The target was Carrier domain-containing protein.

Target sequence: MYISVIEKIFKDVMYISEDTKIDVNKSLFLDYDMTSIDFIDFSFELKKNLNIDITPDTLWPINKMATLEENYSFKDKKWTHEGIFRLNRQLKFSDKVVINDSKIEFKELYKYFTIYYINQKLIHSLQNSE

Starting minibinder: SDEKEEEEIELDEQRLKFELWNLEIKLIKLLRRIPDKEEQKEIKSEIKKSLKNMDEEEQIEFLLLMIEILQEYVEKEAKQ

Predicted starting complex, target first:
Amino acid sequence: MYISVIEKIFKDVMYISEDTKIDVNKSLFLDYDMTSIDFIDFSFELKKNLNIDITPDTLWPINKMATLEENYSFKDKKWTHEGIFRLNRQLKFSDKVVINDSKIEFKELYKYFTIYYINQKLIHSLQNSE
Amino acid sequence: SDEKEEEEIELDEQRLKFELWNLEIKLIKLLRRIPDKEEQKEIKSEIKKSLKNMDEEEQIEFLLLMIEILQEYVEKEAKQ
């Protein structure tokens, strides 16, 4: 149950008024204009405020899958069969997401980075650490 | 072969994105060491504006310069 604290941290990083309501199902990247710079700052702020072992790459691992996992997750500008499997495993935290398009663009994937996603990921991480 | 050459070009593009990512992380780590929060905000906003008009190679060069400047600034603040 971290929705309120995630929202507060997001607003602090983005310099959004505390009076503004953030839709937990809207994309932080696309609907609220979070840049990579903002995302990295946000990830460190989450780590600091919640005292958890989270990094930008563990919070949103899609970029690492596309850059460091040559031939396993992403090859020839397409997601491999294994890459699609791994995408779906990561995006299960966004609920009801099923990706079948190996040519899906990163922009389409950004729409699944929501406060809801982050909350589910944190719950899962903390349950497994205990 | 053409398949191996295409793979090497794709890996070079991915290395560029990975380098950019690592530089952004290094930049934000430095920025967060600045004690004045209003100053942090101003610098972050200017960096974001500058990056919008750049391709990836330009962004890497810019971030390397900004990291050098911020590193010197943070080190001077720490000595006072």
């Amino acid at each position: 149950m971290y929705i309120s604290v995630i929202e507060k941290i997001f607003k602090d990083v983005m310099y959004i008024s505390e009076d503004t309501k953030i839709d937990v199902n809207k994309s932080l990247f696309l609907d609220y204009d979070m840049t990579s710079i903002d995302f990295i700052d946000f990830s460190f702020e989450l780590k600091k405020n919640l005292n958890i072992d989270i990094t930008p790459d563990t919070l949103w691992p899609i970029n690492k899958m596309a850059t460091l996992e040559e031939n396993y997750s992403f090859k020839d500008k397409k997601w491999t069969h294994e890459g699609i499997f791994r995408l779906n495993r990561q995006l299960k935290f966004s609920d009801k997401v099923v990706i079948n398009d190996s040519k899906i663009e990163f922009k389409e994937l950004y729409k699944y980075f929501t406060i809801y996603y982050i909350n589910q990921k944190l719950i899962h991480s903390l349950q497994n650490s205990e | 072969s053409d398949e191996k050459e295409e793979e090497e070009i794709e890996l070079d593009e991915q290395r560029l994105k990975f380098e950019l990512w690592n530089l952004e992380i290094k930049l934000i780590k430095l920025l967060r060491r600045i004690p004045d929060k209003e100053e942090q905000k101003e610098i972050k906003s200017e960096i974001k504006k500058s990056l919008k008009n750049m391709d990836e190679e330009e962004q890497i060069e810019f971030l390397l310069l900004m990291i050098e400047i911020l590193q010197e600034y943070v080190e001077k603040e720490a000595k006072q």

All structures and binding effects described here were computed, not measured, and may be mistaken.

The first trial was I28V, in helix 1 of the binder, where the isoleucine lay against target I37, I40, D41 and F44. When the mutation was modeled, the complex was stabilized, and the variant became the parent sequence. Valine kept the same neighbors, and binder K44 gained contact with target Y15. The smaller side chain may have fitted this largely hydrophobic patch more comfortably.

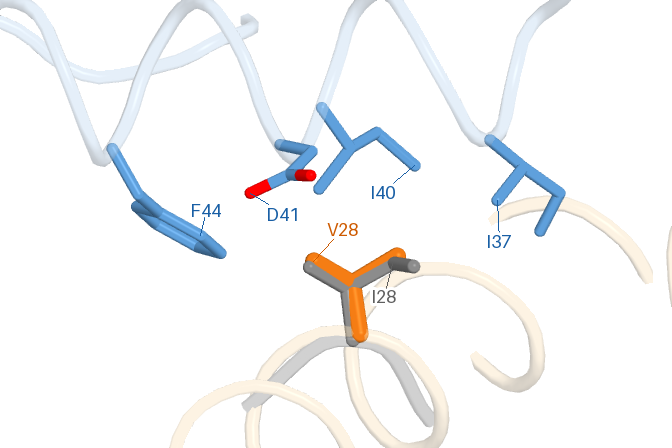
I28V, with the old side chain in gray, the new one in orange, and target I37, I40, D41 and F44 in blue. The close-ups each come from a single predicted structure, whose polar contacts are dashed; some don't hold up in repeat predictions, and the text doesn't count them.

Next came L27K/K48R. L27 in helix 1 only grazed target I37, while K48 in helix 2 rested on I37 and formed a salt bridge with target D38. The pair was predicted to bind far more loosely than the parent sequence and was dropped. K27 leaned on I37, and R48 kept the bridge but left I37 and hydrogen-bonded to the backbone of target D33. Binder E10, E24 and V28 lost contacts with target K77, I37 and F44, respectively, suggesting a wider disturbance that could not be assigned to either mutation.

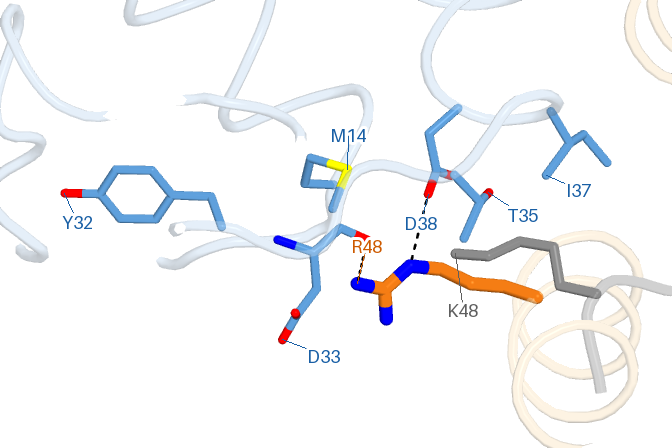
K48R, with target D33, T35, I37 and D38 among the residues drawn.

F18G/E46Q removed a helix 1 ring that touched target L68 and neutralized a helix 2 glutamate with no lasting target contact. Given these mutations, the variant was expected to surpass the parent sequence in binding, and it took its place. G18 merely brushed target T67 and L68, and Q46 stayed free, but binder Q14 gained a hydrogen bond to the backbone of target A66 and binder W21 reached target N63. Losing the bulky ring may have let the helix settle, although neither mutation was tested alone.

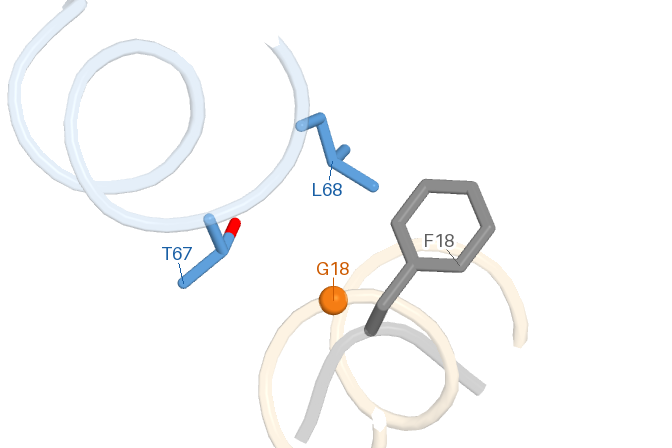
F18G beside target T67 and L68.

In K41R/E58Q, the helix 2 lysine had lain against target Y15, and the helix 3 glutamate had no regular partner on the target. With both changes, the binder was expected to bind about as tightly, so the parent sequence stayed. R41 still met Y15, Q58 remained unengaged, and a new hydrogen bond from binder Q14 to target N71 brought no evident benefit.

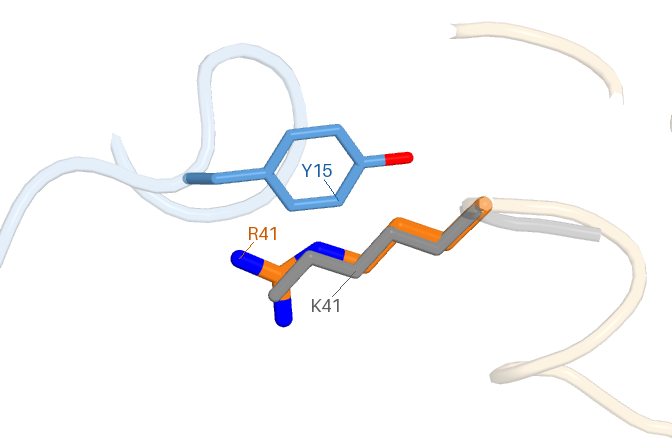
K41R beside target Y15.

E7Y/K44N paired a helix 1 position that by then made no steady contact with a busy one in helix 2. K44 hydrogen-bonded to the backbone of target V13, lay along I37 and D38, and formed salt bridges with D38 and D41. The binder bearing these mutations underperformed the parent sequence in the prediction and was set aside. Y7 found no partner, N44 hardly reached the target, and binder E24, K48 and L51 all came away from I37. Losing the long, charged lysine without compensation was the likelier cause, though it was not isolated.

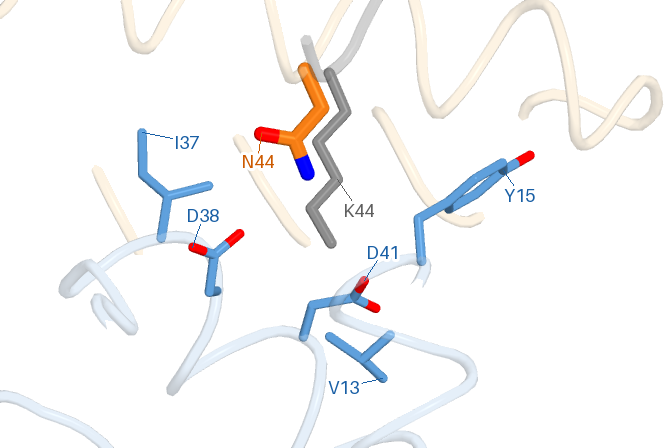
K44N with target V13, Y15, I37, D38 and D41.

E58Q was then tried alone, at the helix 3 site outside the interface. For this binder it was computed to be essentially neutral and was not kept. Glutamine did not engage the target either, so the charge there probably mattered little.

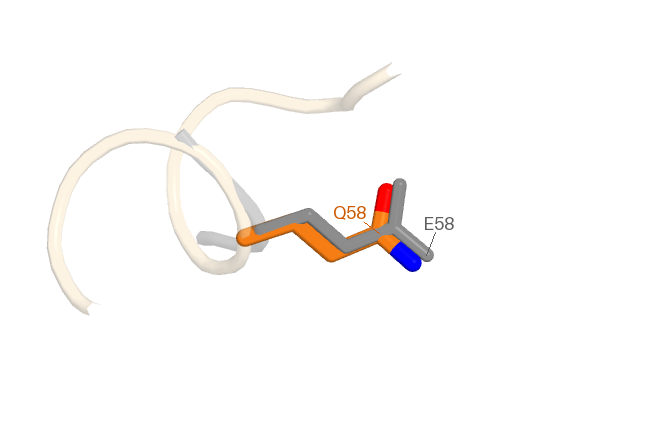
E58Q, with no target residue near enough to draw.

I43F enlarged a helix 2 residue that had no persistent contact with the target. When it was modeled, the complex was about as stable as before, and the parent sequence stood. The ring stayed off the target. Elsewhere, binder Q14 and K17 reached target N71 and T67, while binder E10 approached the like charge of target D76, with no apparent net effect.

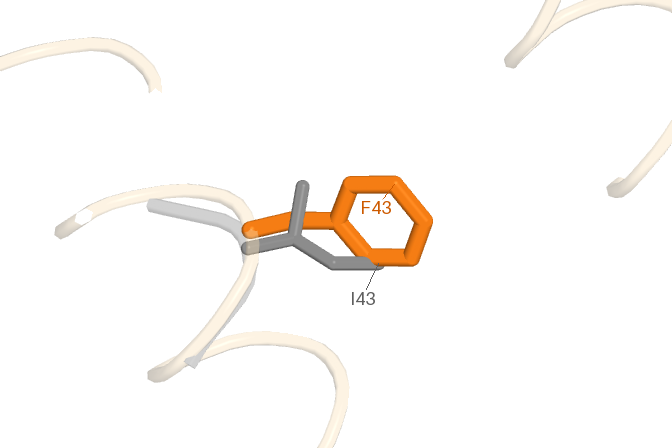
I43F, with no target residue in drawing range.

G18A/K41R altered the glycine skimming target T67 and L68 and the lysine on target Y15. The prediction put it as probably indistinguishable from the parent sequence, which was retained. A18 restored packing against L68, and R41 stayed on Y15. The contacts of binder Q14 with target A66 and binder W21 with target N63 disappeared, suggesting that neither was essential.

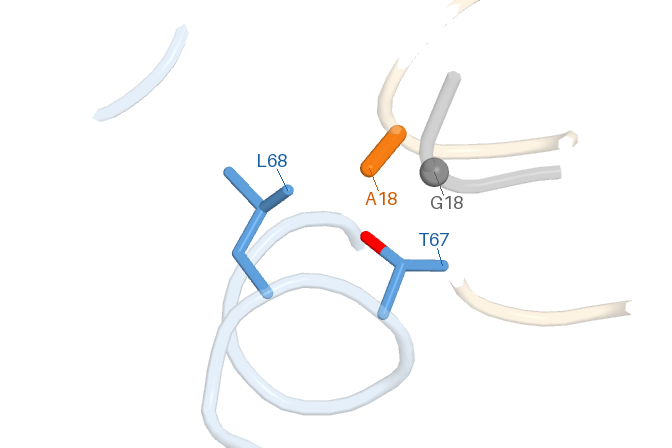
G18A beside target T67 and L68.

K41R by itself changed only the side chain resting on target Y15. Given this mutation, the variant was expected to roughly equal the parent sequence in binding, and it was not adopted. Arginine preserved the contact, presumably because either long side chain could lie against the aromatic ring.

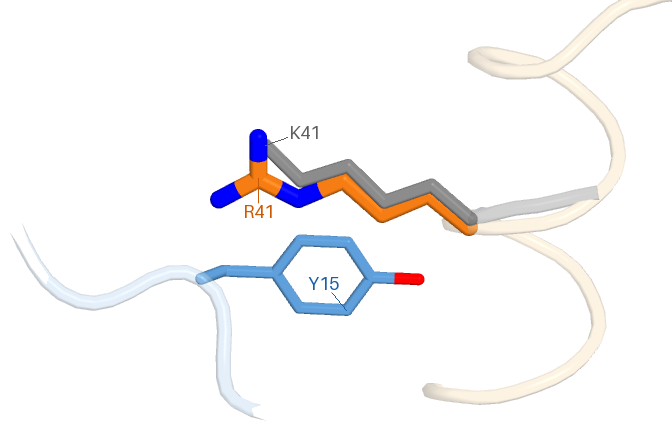
K41R and the neighboring target Y15.

K41L/K44Q replaced both the lysine on target Y15 and the one bridging target D38 and D41. With this pair, the binder was expected to bind about as tightly, leaving the parent sequence in place. L41 still covered Y15, whereas Q44 kept only the packing on target I37, which binder L51 lost. Binder K37, however, formed new salt bridges with target D41 and E45, which may have made up for the missing charge.

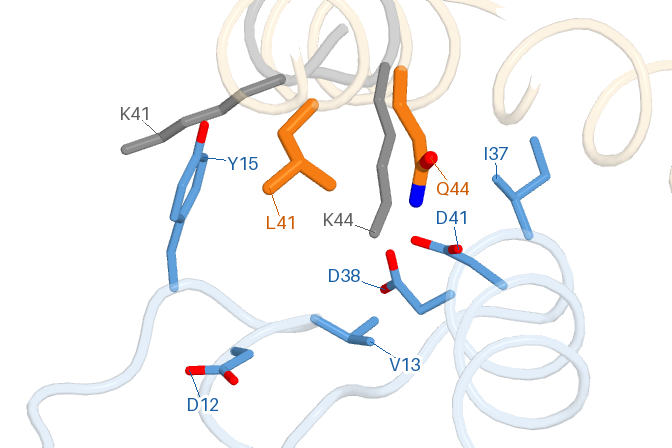
K41L/K44Q with target D12, V13, Y15, I37, D38 and D41.

E68P put proline into helix 3, where the glutamate had no stable target contact. The binder bearing it was predicted to perform like the parent sequence and was not carried forward. P68 remained outside the interface, while binder E10 gained packing and a backbone hydrogen bond at target D76, despite their like charges. Proline usually strains a helix, so this result offered little assurance about folding.

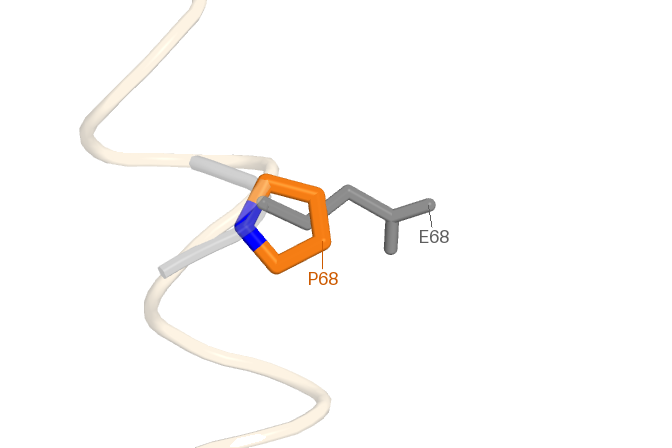
E68P, with no target residue close enough to show.

E6G removed a side chain near the start of helix 1 that had no consistent partner on the target. For this binder the mutation was predicted to be neutral, and the parent sequence was kept. Glycine made no contact either, as would fit a peripheral position.

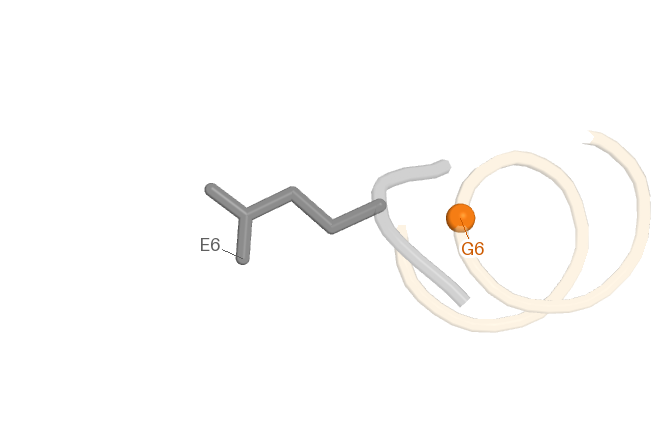
E6G, with no target residue near enough to appear.

R32E reversed a charge in helix 1. The arginine formed salt bridges with target D41 and E45, hydrogen-bonded to the D41 backbone and lay against F44. When the reversal was modeled, the complex was strongly destabilized, and the mutation was discarded. E32 still touched F44 and paired with target K48, but it now faced both carboxylates, and binder Q14, W21 and L51 lost contacts as well. Turning attraction into repulsion most likely explained the large penalty.

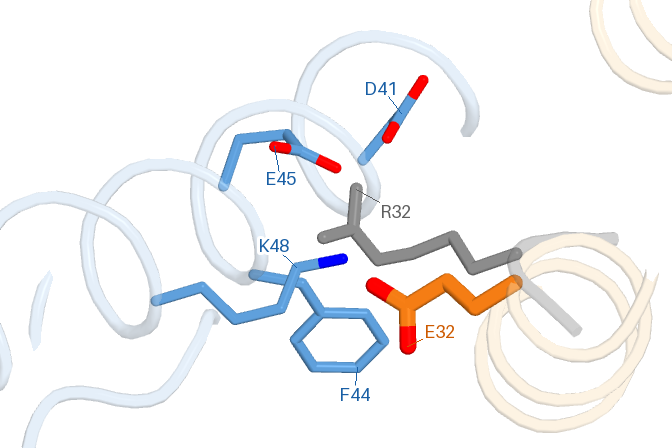
R32E with target D41, F44, E45 and K48.

V28P/R32W changed that same arginine along with the valine nestled among target I37, I40, D41 and F44. This variant was predicted to be far looser than the parent sequence and was also discarded. No reliable bound arrangement emerged, so there were no contacts to interpret. Proline may have distorted helix 1, and tryptophan could not supply the salt bridges, but their effects were inseparable.

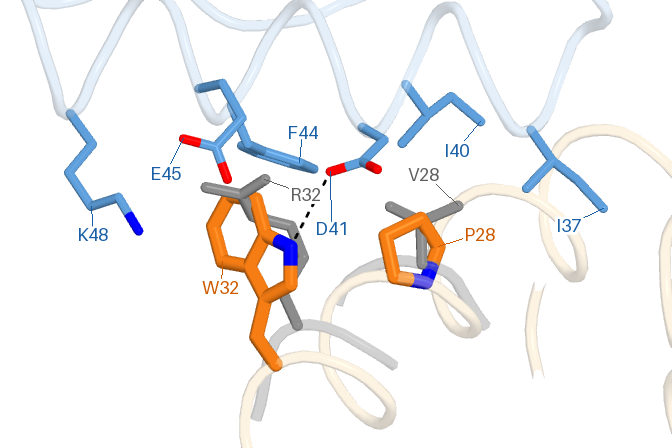
V28P/R32W with target I37, I40, D41, F44, E45 and K48.

In E10M/K44Y, the helix 1 glutamate had touched target K77, and the lysine had engaged target V13, I37, D38 and D41. Given these mutations, the variant was expected to fall short of the parent sequence in binding and was not kept. M10 lay against target D76 and K77. Y44 packed against I37 and hydrogen-bonded to its backbone, but the salt bridges were gone and binder K48 slipped off I37. As with asparagine, uncompensated loss of the lysine was a plausible but unproven cause.

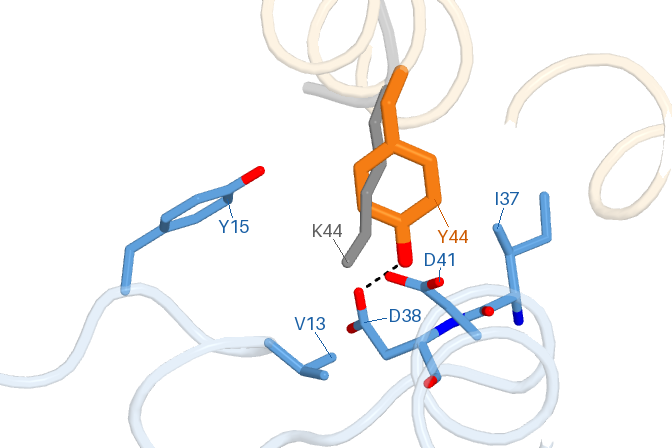
K44Y with target V13, Y15, I37, D38 and D41.

E24N/R32M shortened a helix 1 glutamate that hydrogen-bonded to target S36 and touched I37, and replaced the arginine bridging target D41 and E45. With these mutations, the binder was expected to bind less tightly, and the parent sequence remained. N24 scarcely reached the target, and M32 kept only the contact with target F44. Binder L27 gained I37, but binder L51 lost it and binder W21 left target P56. The lost polar interactions at either mutated site could have been responsible.

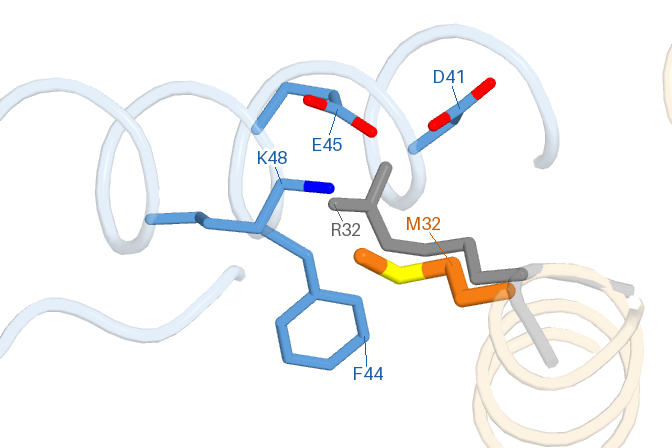
R32M with target D41, F44, E45 and K48.

The best design overall carried I28V/F18G/E46Q and was predicted to bind better than the start, with a confidently modeled interface.

Its sequence: SDEKEEEEIELDEQRLKGELWNLEIKLVKLLRRIPDKEEQKEIKSQIKKSLKNMDEEEQIEFLLLMIEILQEYVEKEAKQ

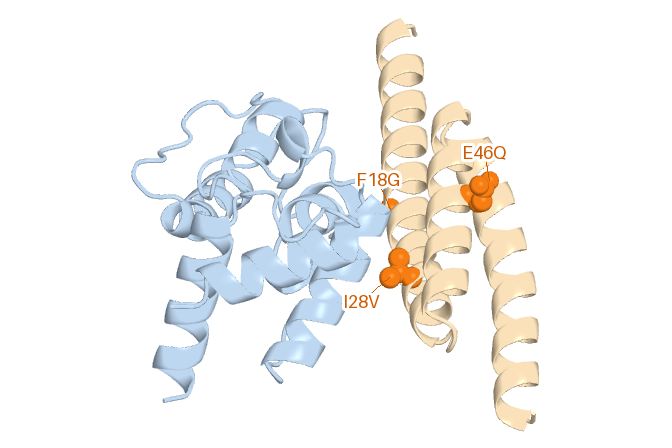
The final complex, with the target in pale blue, the binder in pale orange and the side chains that differ from the start as orange spheres.

The predictions favored a binder that covered the target's hydrophobic I37, I40 and F44 and met the adjacent D38, D41 and E45 with positive charge. On binder helix 1, that meant a compact valine at 28 and arginine at 32. These were supported by I25, by E24 hydrogen-bonding to target S36, and by W21, which was never varied, lying on target F39, I40 and P56 and hydrogen-bonding to D57. Glycine or alanine sufficed at 18. On helix 2, the predictions favored keeping lysine at 44 and 48, though glutamine at 44 was tolerated when binder K37 reached the acidic patch. Position 41 accepted lysine, arginine or leucine against target Y15, while changes at binder 6, 43, 58 and 68 offered nothing. The clearest thing to avoid was negative charge at 32. Paired mutations also cautioned against uncharged residues there, proline at 28, asparagine or tyrosine at 44, and L27K/K48R.